# Fitting a minibinder to a BlaI/MecI/CopY family regulator

The chemical problem at this site is to cover a hydrophobic surface whose edges carry mixed charges. The target, a BlaI/MecI/CopY family transcriptional regulator from Ekhidna sp., presents helices rich in leucine, isoleucine, methionine and aromatic residues, with lysines and arginines along one stretch and acidic residues along another.

Target sequence: MDRLTKAEEPIMKIIWDKGDVFVKEIVEDLPDGTPYNTVSSLVRILESKGMVGHKAFGRTHQYFPLVKRGEYRKHMLKNMIVDYFDGSYKGLLSQILEDEEVSQEEVNELKALLNKDS

Starting binder, 75 residues: QRVLTREEASRVKIKRLDRVRRVYNGELDDEGMYPSEEEQEEWRLFLDYIDRYGRFSGKIRFFFRQAYRLLSPNQ

The two are predicted to dock like this:
């Protein structure tokens, strides 16, 4: 699951908030006046990424989320930890422990968090 | 505006890292991953604390800010 771009985020938020939507409805809700054809192209990109599906209504498509907002956010949190902290939550805690201002009490508490994963 | 003490900031840090751990390990469903309004306010105060006192490396501060955004309702 790929990260949403800055252009894709506001569109996907509208789809998550509304459920089943037409591109016209997305355009109406966007605060920046993004044109219809641009929104339509971004929605097709979201579909190619597996984030949304569609239902046919004649010649028009109604779009709906395939990935829940919570599932996306969990995945992004996991990716951030993997990408920036040596592939693990333990890597994150190790870097926090290297902070020179961490008290002994804080060290003990952080070590207790590591042990919860045993 | 309320400013956390060092002890309060430490406790909030541990609570936030424990929630991150549980999300990372898949221990929480979609509703359970989001902190209460009170917990979100504590997290916001923690972010203000680390900015005010220059705590942690930039990478760790970025992590805390991004985790706050990802674990806030309607973000």
């Amino acid at each position: 699951m790929d990260r949403l771009t800055k252009a894709e985020e506001p569109i996907m938020k509208i789809i998550w908030d509304k459920g089943d939507v037409f591109v016209k409805e997305i355009v109406e809700d966007l605060p920046d006046g993004t044109p219809y054809n641009t929104v339509s192209s971004l929605v097709r990109i979201l579909e190619s990424k597996g984030m949304v599906g569609h239902k046919a209504f004649g010649r028009t498509h109604q779009y709906f989320p395939l990935v829940k907002r919570g599932e996306y956010r969990k995945h992004m949190l996991k990716n951030m930890i993997v990408d920036y902290f040596d592939g693990s939550y333990k890597g994150l805690l190790s870097q926090i422990l290297e902070d020179e201002e961490v008290s002994q009490e804080e060290v003990n508490e952080l070590k207790a968090l590591l042990n919860k994963d045993s | 505006q309320r400013v956390l003490t060092r002890e309060e900031a430490s406790r909030v840090k541990i609570k936030r890292l424990d929630r991150v751990r549980r999300v990372y390990n898949g221990e929480l469903d979609d509703e359970g991953m989001y902190p209460s309004e009170e917990e979100q306010e504590e997290w916001r105060l923690f972010l203000d604390y680390i900015d005010r006192y220059g705590r942690f490396s930039g990478k760790i501060r970025f992590f805390f800010r991004q985790a706050y955004r990802l674990l806030s309702p309607n973000q």

All structures and binding outcomes here are predicted from modelled complexes, and none is measured. Each round is compared with the reference, meaning the best design so far, and its edits carry forward only if they improve on it.

## The binder loop facing target Lys74

Round 1. Think of L28M, M33K and F56L together as a predicted downgrade to binding. Binder Leu28 makes a backbone hydrogen bond to target Lys74, and binder Met33 rests against target Gly70 and Lys74. Neither replacement keeps a lasting contact, while binder Leu56 still reaches target Asp99. The salt bridge from binder Asp30 to Lys74 also goes, suggesting a loosened loop.

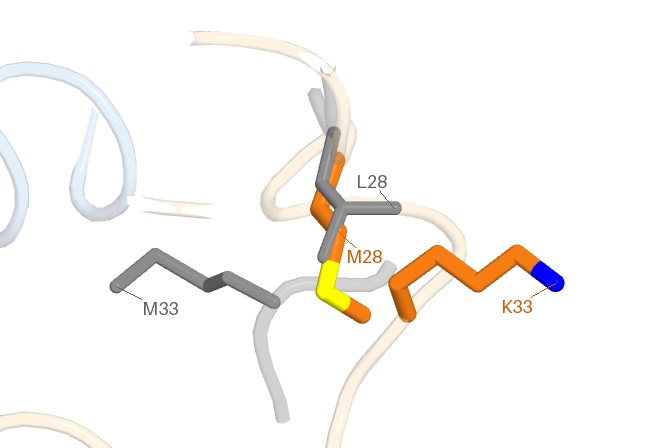
M33K and L28M, with the old binder laid onto the new pose, old side chains gray and new ones orange; target residues, blue in close-ups, are too distant to appear. Throughout, dashed lines are the polar contacts of just the one model drawn; only those that persist from model to model count as bonds in the text.

Round 2. Swapping in V23W, Y24V and D29W is expected to leave a far weaker binder. In the reference, binder Val23 sits against target Lys74 and Leu77, Tyr24 covers target Lys78, Ile81, Ser88 and Tyr89, and Asp29 only grazes the target. The variant cannot be placed reliably, so crowding by tryptophan is only a guess.

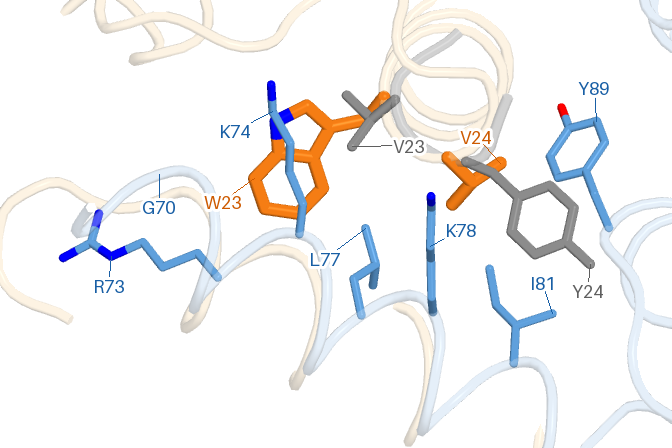
Y24V and V23W near target Lys74, Leu77, Lys78, Ile81 and Tyr89.

Round 3. Checked L28K in silico; looks like a downgrade. The backbone bond to target Lys74 disappears, and binder Asp30 and Met33 lose their hold on that lysine too. Charge repulsion may contribute, but the uncharged methionine variant loses the same bond, so leucine may help set the loop's shape.

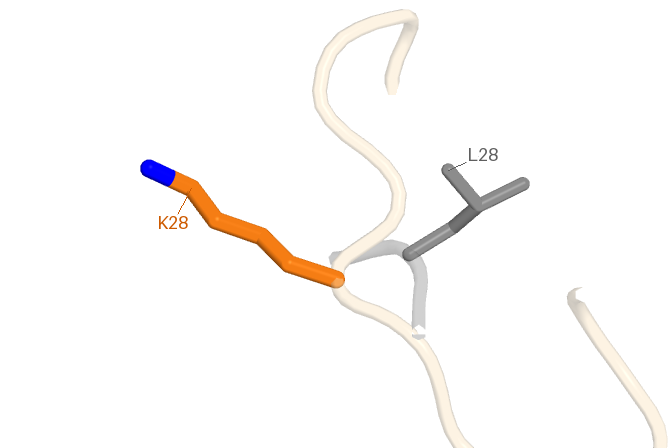
L28K, with no target residue near enough to draw.

Round 4. So, M33I versus the reference: the variant is predicted to bind tighter, and becomes the new reference. Binder Ile33 covers target Gly70 and Lys74 as methionine does, while binder Asp30 gains contact with target Lys68 and a hydrogen bond to the Glu71 backbone. A stiffer, branched side chain plausibly seats the loop better, even though binder Arg21 loses its salt bridge to target Asp117.

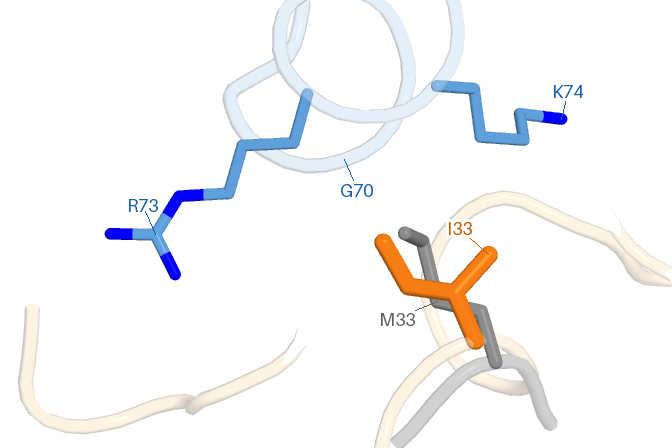
M33I beside target Gly70, Arg73 and Lys74.

## Helix 1 and the target's C-terminal region

Round 5. Here K13Y, Y34L and F56H are examined, and modelled binding is greatly diminished. Binder Lys13 forms salt bridges with target Glu100 and Glu106, whereas tyrosine lies against Ile96 and Glu106. Binder Tyr34 and Phe56 lean on target Arg73 and Glu100 respectively, and their replacements hardly reach the target. Lost aromatic packing could matter as much as the change at 13.

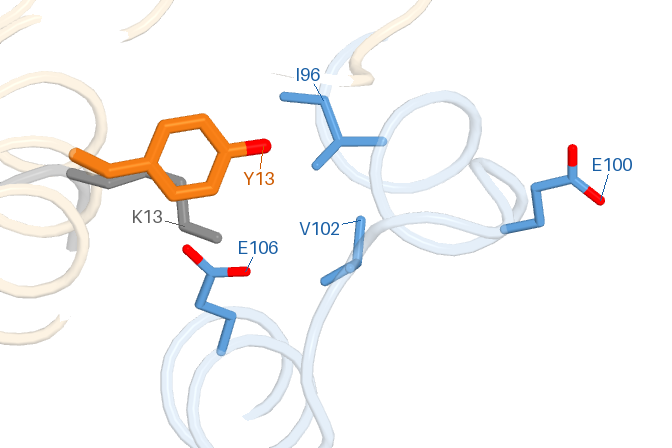
K13Y among target Ile96, Glu100, Val102 and Glu106.

Round 6. Think of R21A with L70S as a large downgrade in predicted binding. Binder Ala21 keeps arginine's contact with target Tyr89 but cannot reach Lys116. On helix 3, binder Leu70 nestles against target Arg73, Met76 and Leu77, a patch that small, polar serine only skims. Both edits remove packing surface, and either could be responsible.

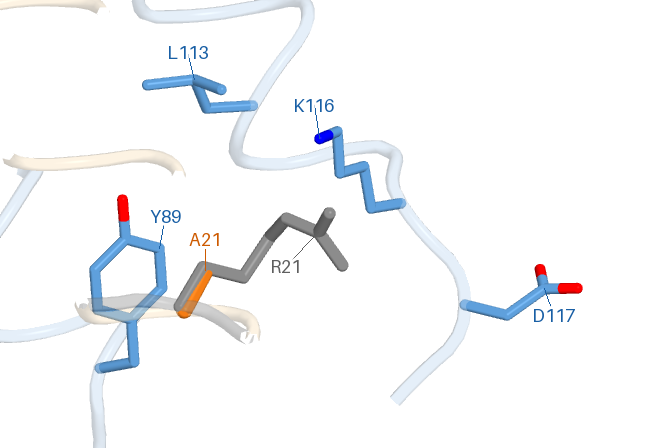
R21A facing target Tyr89, Leu113, Lys116 and Asp117.

Round 7. Swapping in K13E, N25R and R55Q leaves a much weaker binder in the prediction. In the reference, binder Lys13 and Arg55 pair with target Glu100, and binder Asn25 hydrogen-bonds to target Asp117. No trustworthy arrangement emerges for the variant. Removing positive charges and adding a carboxylate beside an acidic loop is a plausible cause, but there are no contacts to confirm it.

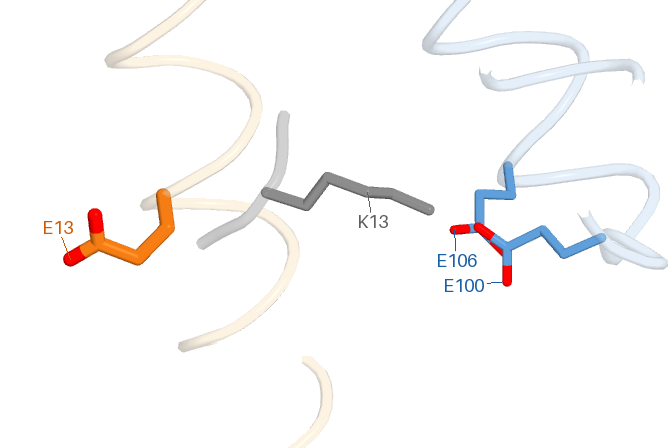
K13E, laid onto the earlier design's pose, near target Glu100 and Glu106.

Round 8. Checked R21Q, R55K and F62E in silico; looks like a major downgrade. Binder Gln21 retains contact with target Tyr89 and Lys116 and adds hydrogen bonds to Asp117 and the Leu113 backbone. However, binder Lys55 drops the salt bridge to target Glu100, and binder Glu62 largely gives up phenylalanine's contact with target Tyr84. The new hydrogen bonds apparently cannot compensate.

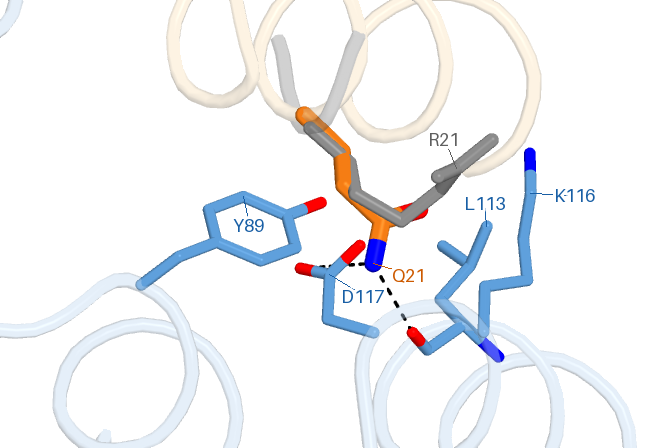
R21Q with target Tyr89, Leu113, Lys116 and Asp117.

Round 9. So, the K13R, F64Y and S72N variant versus the reference: they are predicted to bind about the same, and the reference stays. Binder Arg13 keeps the salt bridge to target Glu106 but not Glu100. Binder position 64 remains at the fringe of target Ile96, and position 72 still bonds to target Arg73 through its backbone, which either residue can supply.

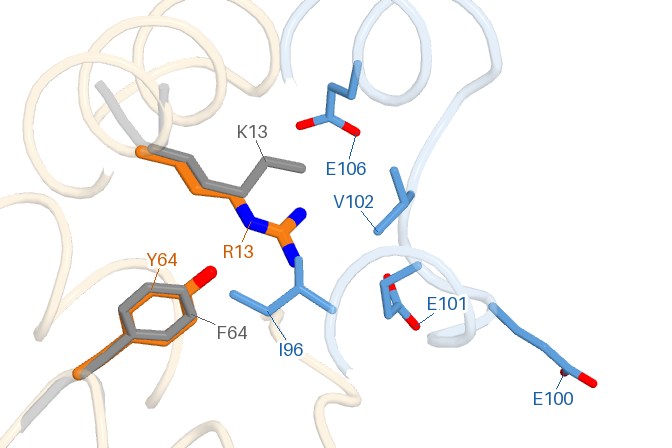
K13R and F64Y near target Ile96, Glu100, Glu101 and Glu106.

Round 10. Here the edits are L17F and R21A, and computed binding falls sharply. Binder Leu17 fits against target Leu93, Ile96 and Leu113, with a backbone hydrogen bond to Tyr89. Phenylalanine also touches target Tyr89, Leu92 and Leu110, but that bond is lost, as is binder Val20's contact with Tyr89. The ring may wedge the helices apart, although Ala21, again short of target Lys116, could explain the result too.

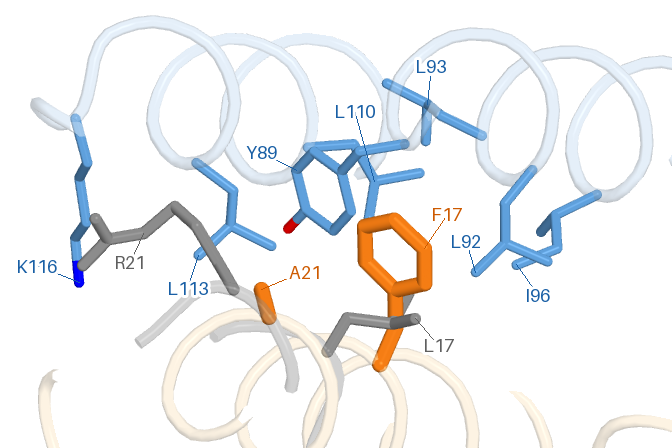
L17F and R21A against target Tyr89, Leu92, Leu93, Ile96, Leu110, Leu113 and Lys116.

Round 11. Think of L17Y, L28E and F56W as a severe predicted downgrade. Like phenylalanine, binder Tyr17 spreads across the target's leucines while the hydrogen bond and Val20 contact to target Tyr89 vanish. Binder Glu28 loses the backbone bond to target Lys74, and position 56 shifts from target Glu100 to Asp99. The repeated pattern suggests that a ring is too bulky at 17, though neither round isolates it.

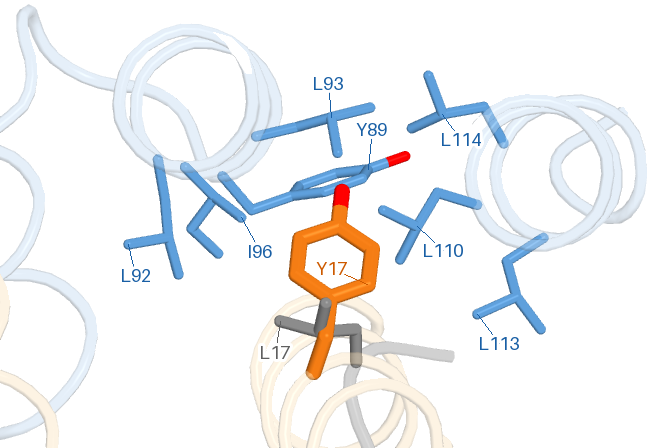
L17Y among target Tyr89, Leu92, Leu93, Ile96, Leu110 and Leu113.

## Helix 3 and the surface around target Met80

Round 12. Swapping in F63W, R69P and Q75E is predicted to weaken the binder drastically. In the reference, binder Phe63 sits among target Met80, Ile81, Phe85 and Leu92, while binder Arg69 brushes target Arg73 and the Gln75 backbone bonds to it. The variant's placement is too uncertain to interpret. Tryptophan could overfill the site, or proline could disrupt helix 3.

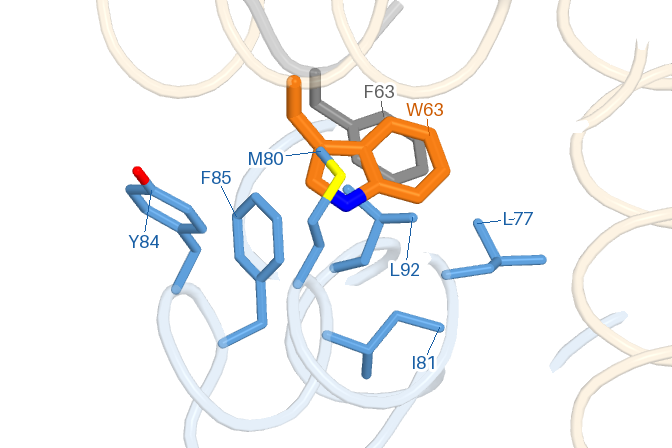
F63W with target Leu77, Met80, Ile81, Tyr84, Phe85 and Leu92.

Round 13. Checked K13M with Q66E in silico; looks like an upgrade, and both edits join the reference. Binder Met13 trades lysine's salt bridges for simple packing against target Glu106, so a positive charge there appears dispensable. Binder Glu66 touches target Met80 just as glutamine does. Elsewhere, binder Arg55 switches from target Glu100 to Glu101, and binder Leu70 gains a backbone bond to target Arg73. Neither edit can be credited alone.

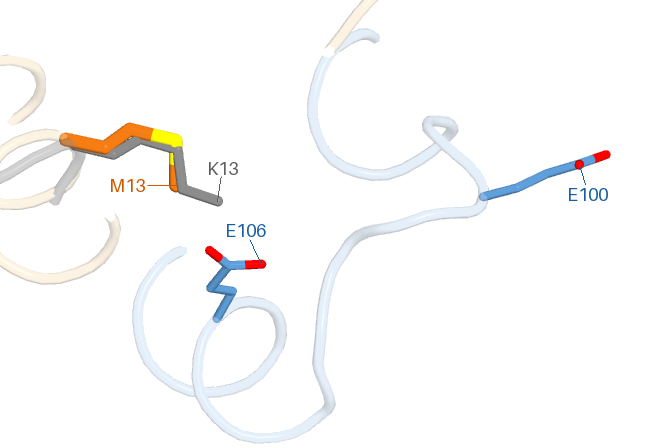
K13M beside target Glu100 and Glu106.

Round 14. So, R16S, P35L and F63M versus the reference: the variant binds tighter in the model, and all three carry forward. Binder Met63 keeps phenylalanine's contacts with target Met80, Phe85 and Leu92 but releases Leu77 and Ile81. Binder Tyr34 gains a hydrogen bond to the target Gly70 backbone, and binder Lys59 settles against target Tyr84. Flexible methionine may let the helix sit more comfortably. Positions 16 and 35 have no persistent target contact before or after, but could act through the binder's own shape.

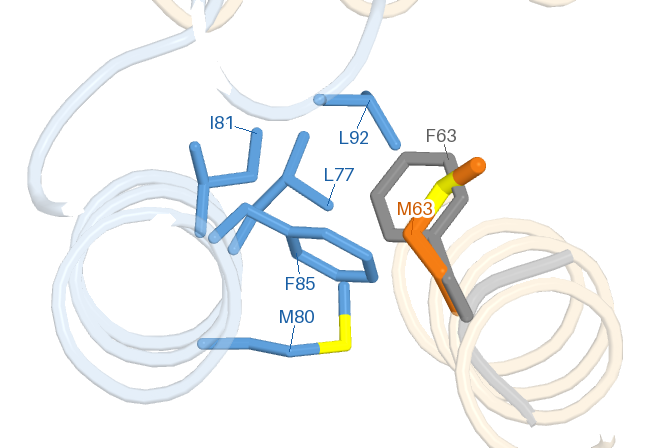
F63M among target Leu77, Met80, Ile81, Phe85 and Leu92.

Round 15. Here R21H, L28F and L70E are examined, and predicted binding is heavily diminished. Binder His21 replaces a salt bridge to target Asp117 with a hydrogen bond, and binder Phe28 preserves the backbone bond to target Lys74. Binder Glu70 gains a salt bridge to target Arg3 but loses leucine's packing against Arg73 and Leu77. As with serine, a polar group on this hydrophobic patch is a reasonable suspect.

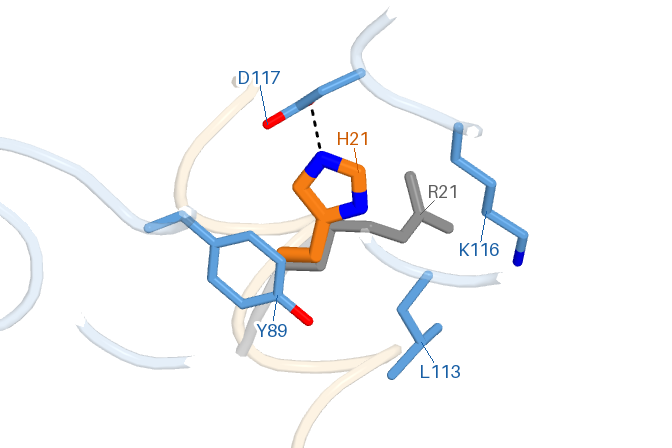
R21H facing target Tyr89, Leu113, Lys116 and Asp117.

## Around the rim of the interface

Round 16. Think of F56Y with F64M as a downgrade in computed binding. Binder Tyr56 keeps the contact with target Asp99, adds a backbone hydrogen bond to it and reaches Ile96. Binder Met64 loses phenylalanine's faint touch on Ile96, and binder Phe62 leaves target Met80. These contacts do not clearly explain the decline.

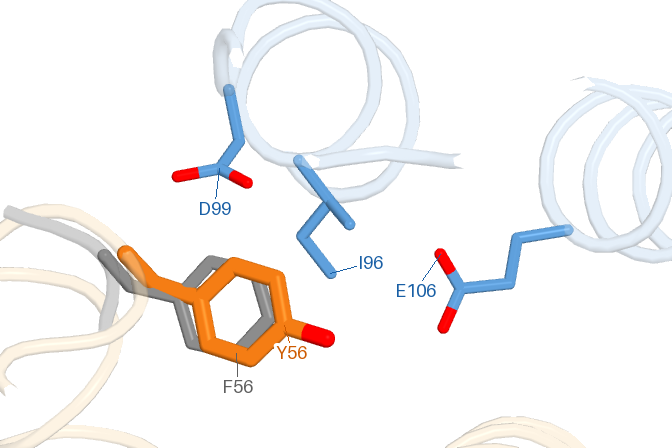
F56Y near target Ile96, Asp99 and Glu106.

Round 17. Swapping in Y24V and P73R is expected to leave an about equally good binder, so neither is kept. Binder Val24 holds target Lys78 and picks up Leu77, giving up tyrosine's contacts with Ile81, Ser88 and Tyr89. Binder position 73 stays marginal. The ring at 24 seems replaceable in this background, which shifts suspicion for round 2 toward the tryptophans.

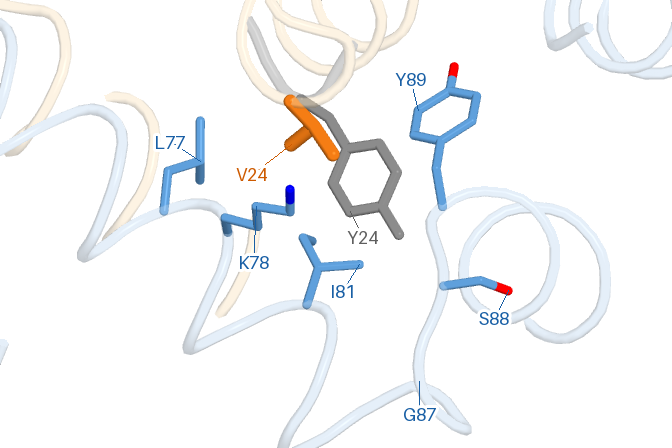
Y24V with target Leu77, Lys78, Ile81, Ser88 and Tyr89.

Round 18. Checked L71M and P73Q in silico; looks like a downgrade. Binder Leu71 and Pro73 only graze target Leu77 and Arg73 respectively, and their replacements make no consistent contact. Such small changes explain little, so the cost may lie in how the end of helix 3 is held.

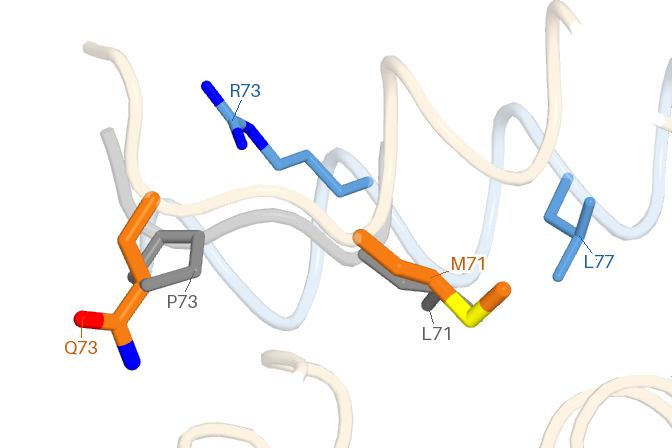
L71M and P73Q near target Arg73 and Leu77.

Round 19. So, R6Q versus the reference: predicted binding is about the same, and arginine stays. Binder Arg6, early in helix 1, hydrogen-bonds to the target Glu101 backbone and pairs with Glu106, while glutamine does neither. These interactions probably earn little because water competes for them at the edge of the site.

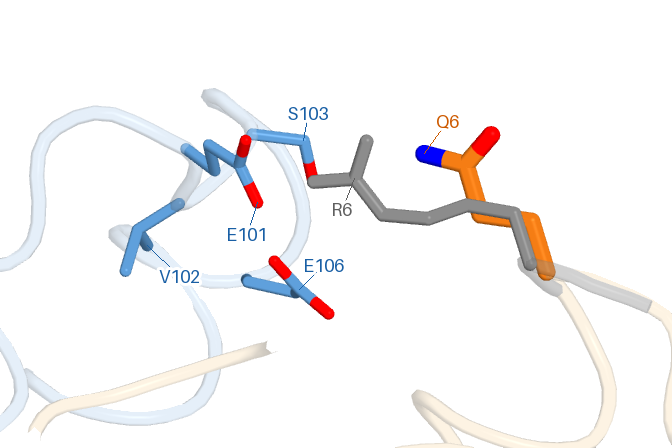
R6Q beside target Glu101, Val102, Ser103 and Glu106.

## The interface as a whole

The best design is the one from round 14. It carries K13M, R16S, M33I, P35L, F63M and Q66E, has a confidently modelled interface, and is predicted to bind far better than the start.

Final sequence: QRVLTREEASRVMIKSLDRVRRVYNGELDDEGIYLSEEEQEEWRLFLDYIDRYGRFSGKIRFMFREAYRLLSPNQ

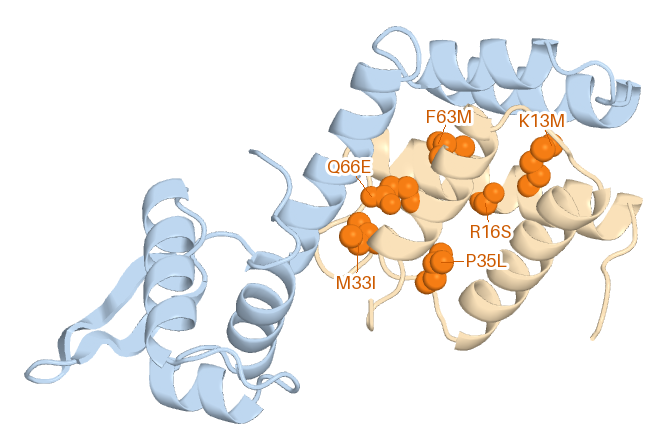
The final complex, with the target pale blue, the binder pale orange and side chains that differ from the start shown as orange spheres.

The predictions favor moderately sized, nonaromatic hydrophobic side chains at the center: binder Leu17 against target Leu93 and Ile96, binder Met63 against target Met80, Phe85 and Leu92, and binder Leu70 against target Met76 and Leu77. Around target Lys74, they favor a binder loop with Leu28 and Ile33, both supported by single edits, alongside an acidic Asp30.

At the charged edges, they favor keeping binder Arg21 across target Tyr89, Lys116 and Asp117, and binder Arg55 and Phe56 at the acidic loop. Every variant that changes one of these fares worse, though always with other edits present. Binder positions 6, 13 and 24 look more forgiving.

The changes to avoid, on these predictions, are lysine at 28 and, less certainly because they come in combinations, rings at 17, polar residues at 70, tryptophan at 23 or 63, proline within helix 3, and negative charge facing the acidic loop. Extra contacts alone are a poor guide, since several variants add them and still lose predicted affinity.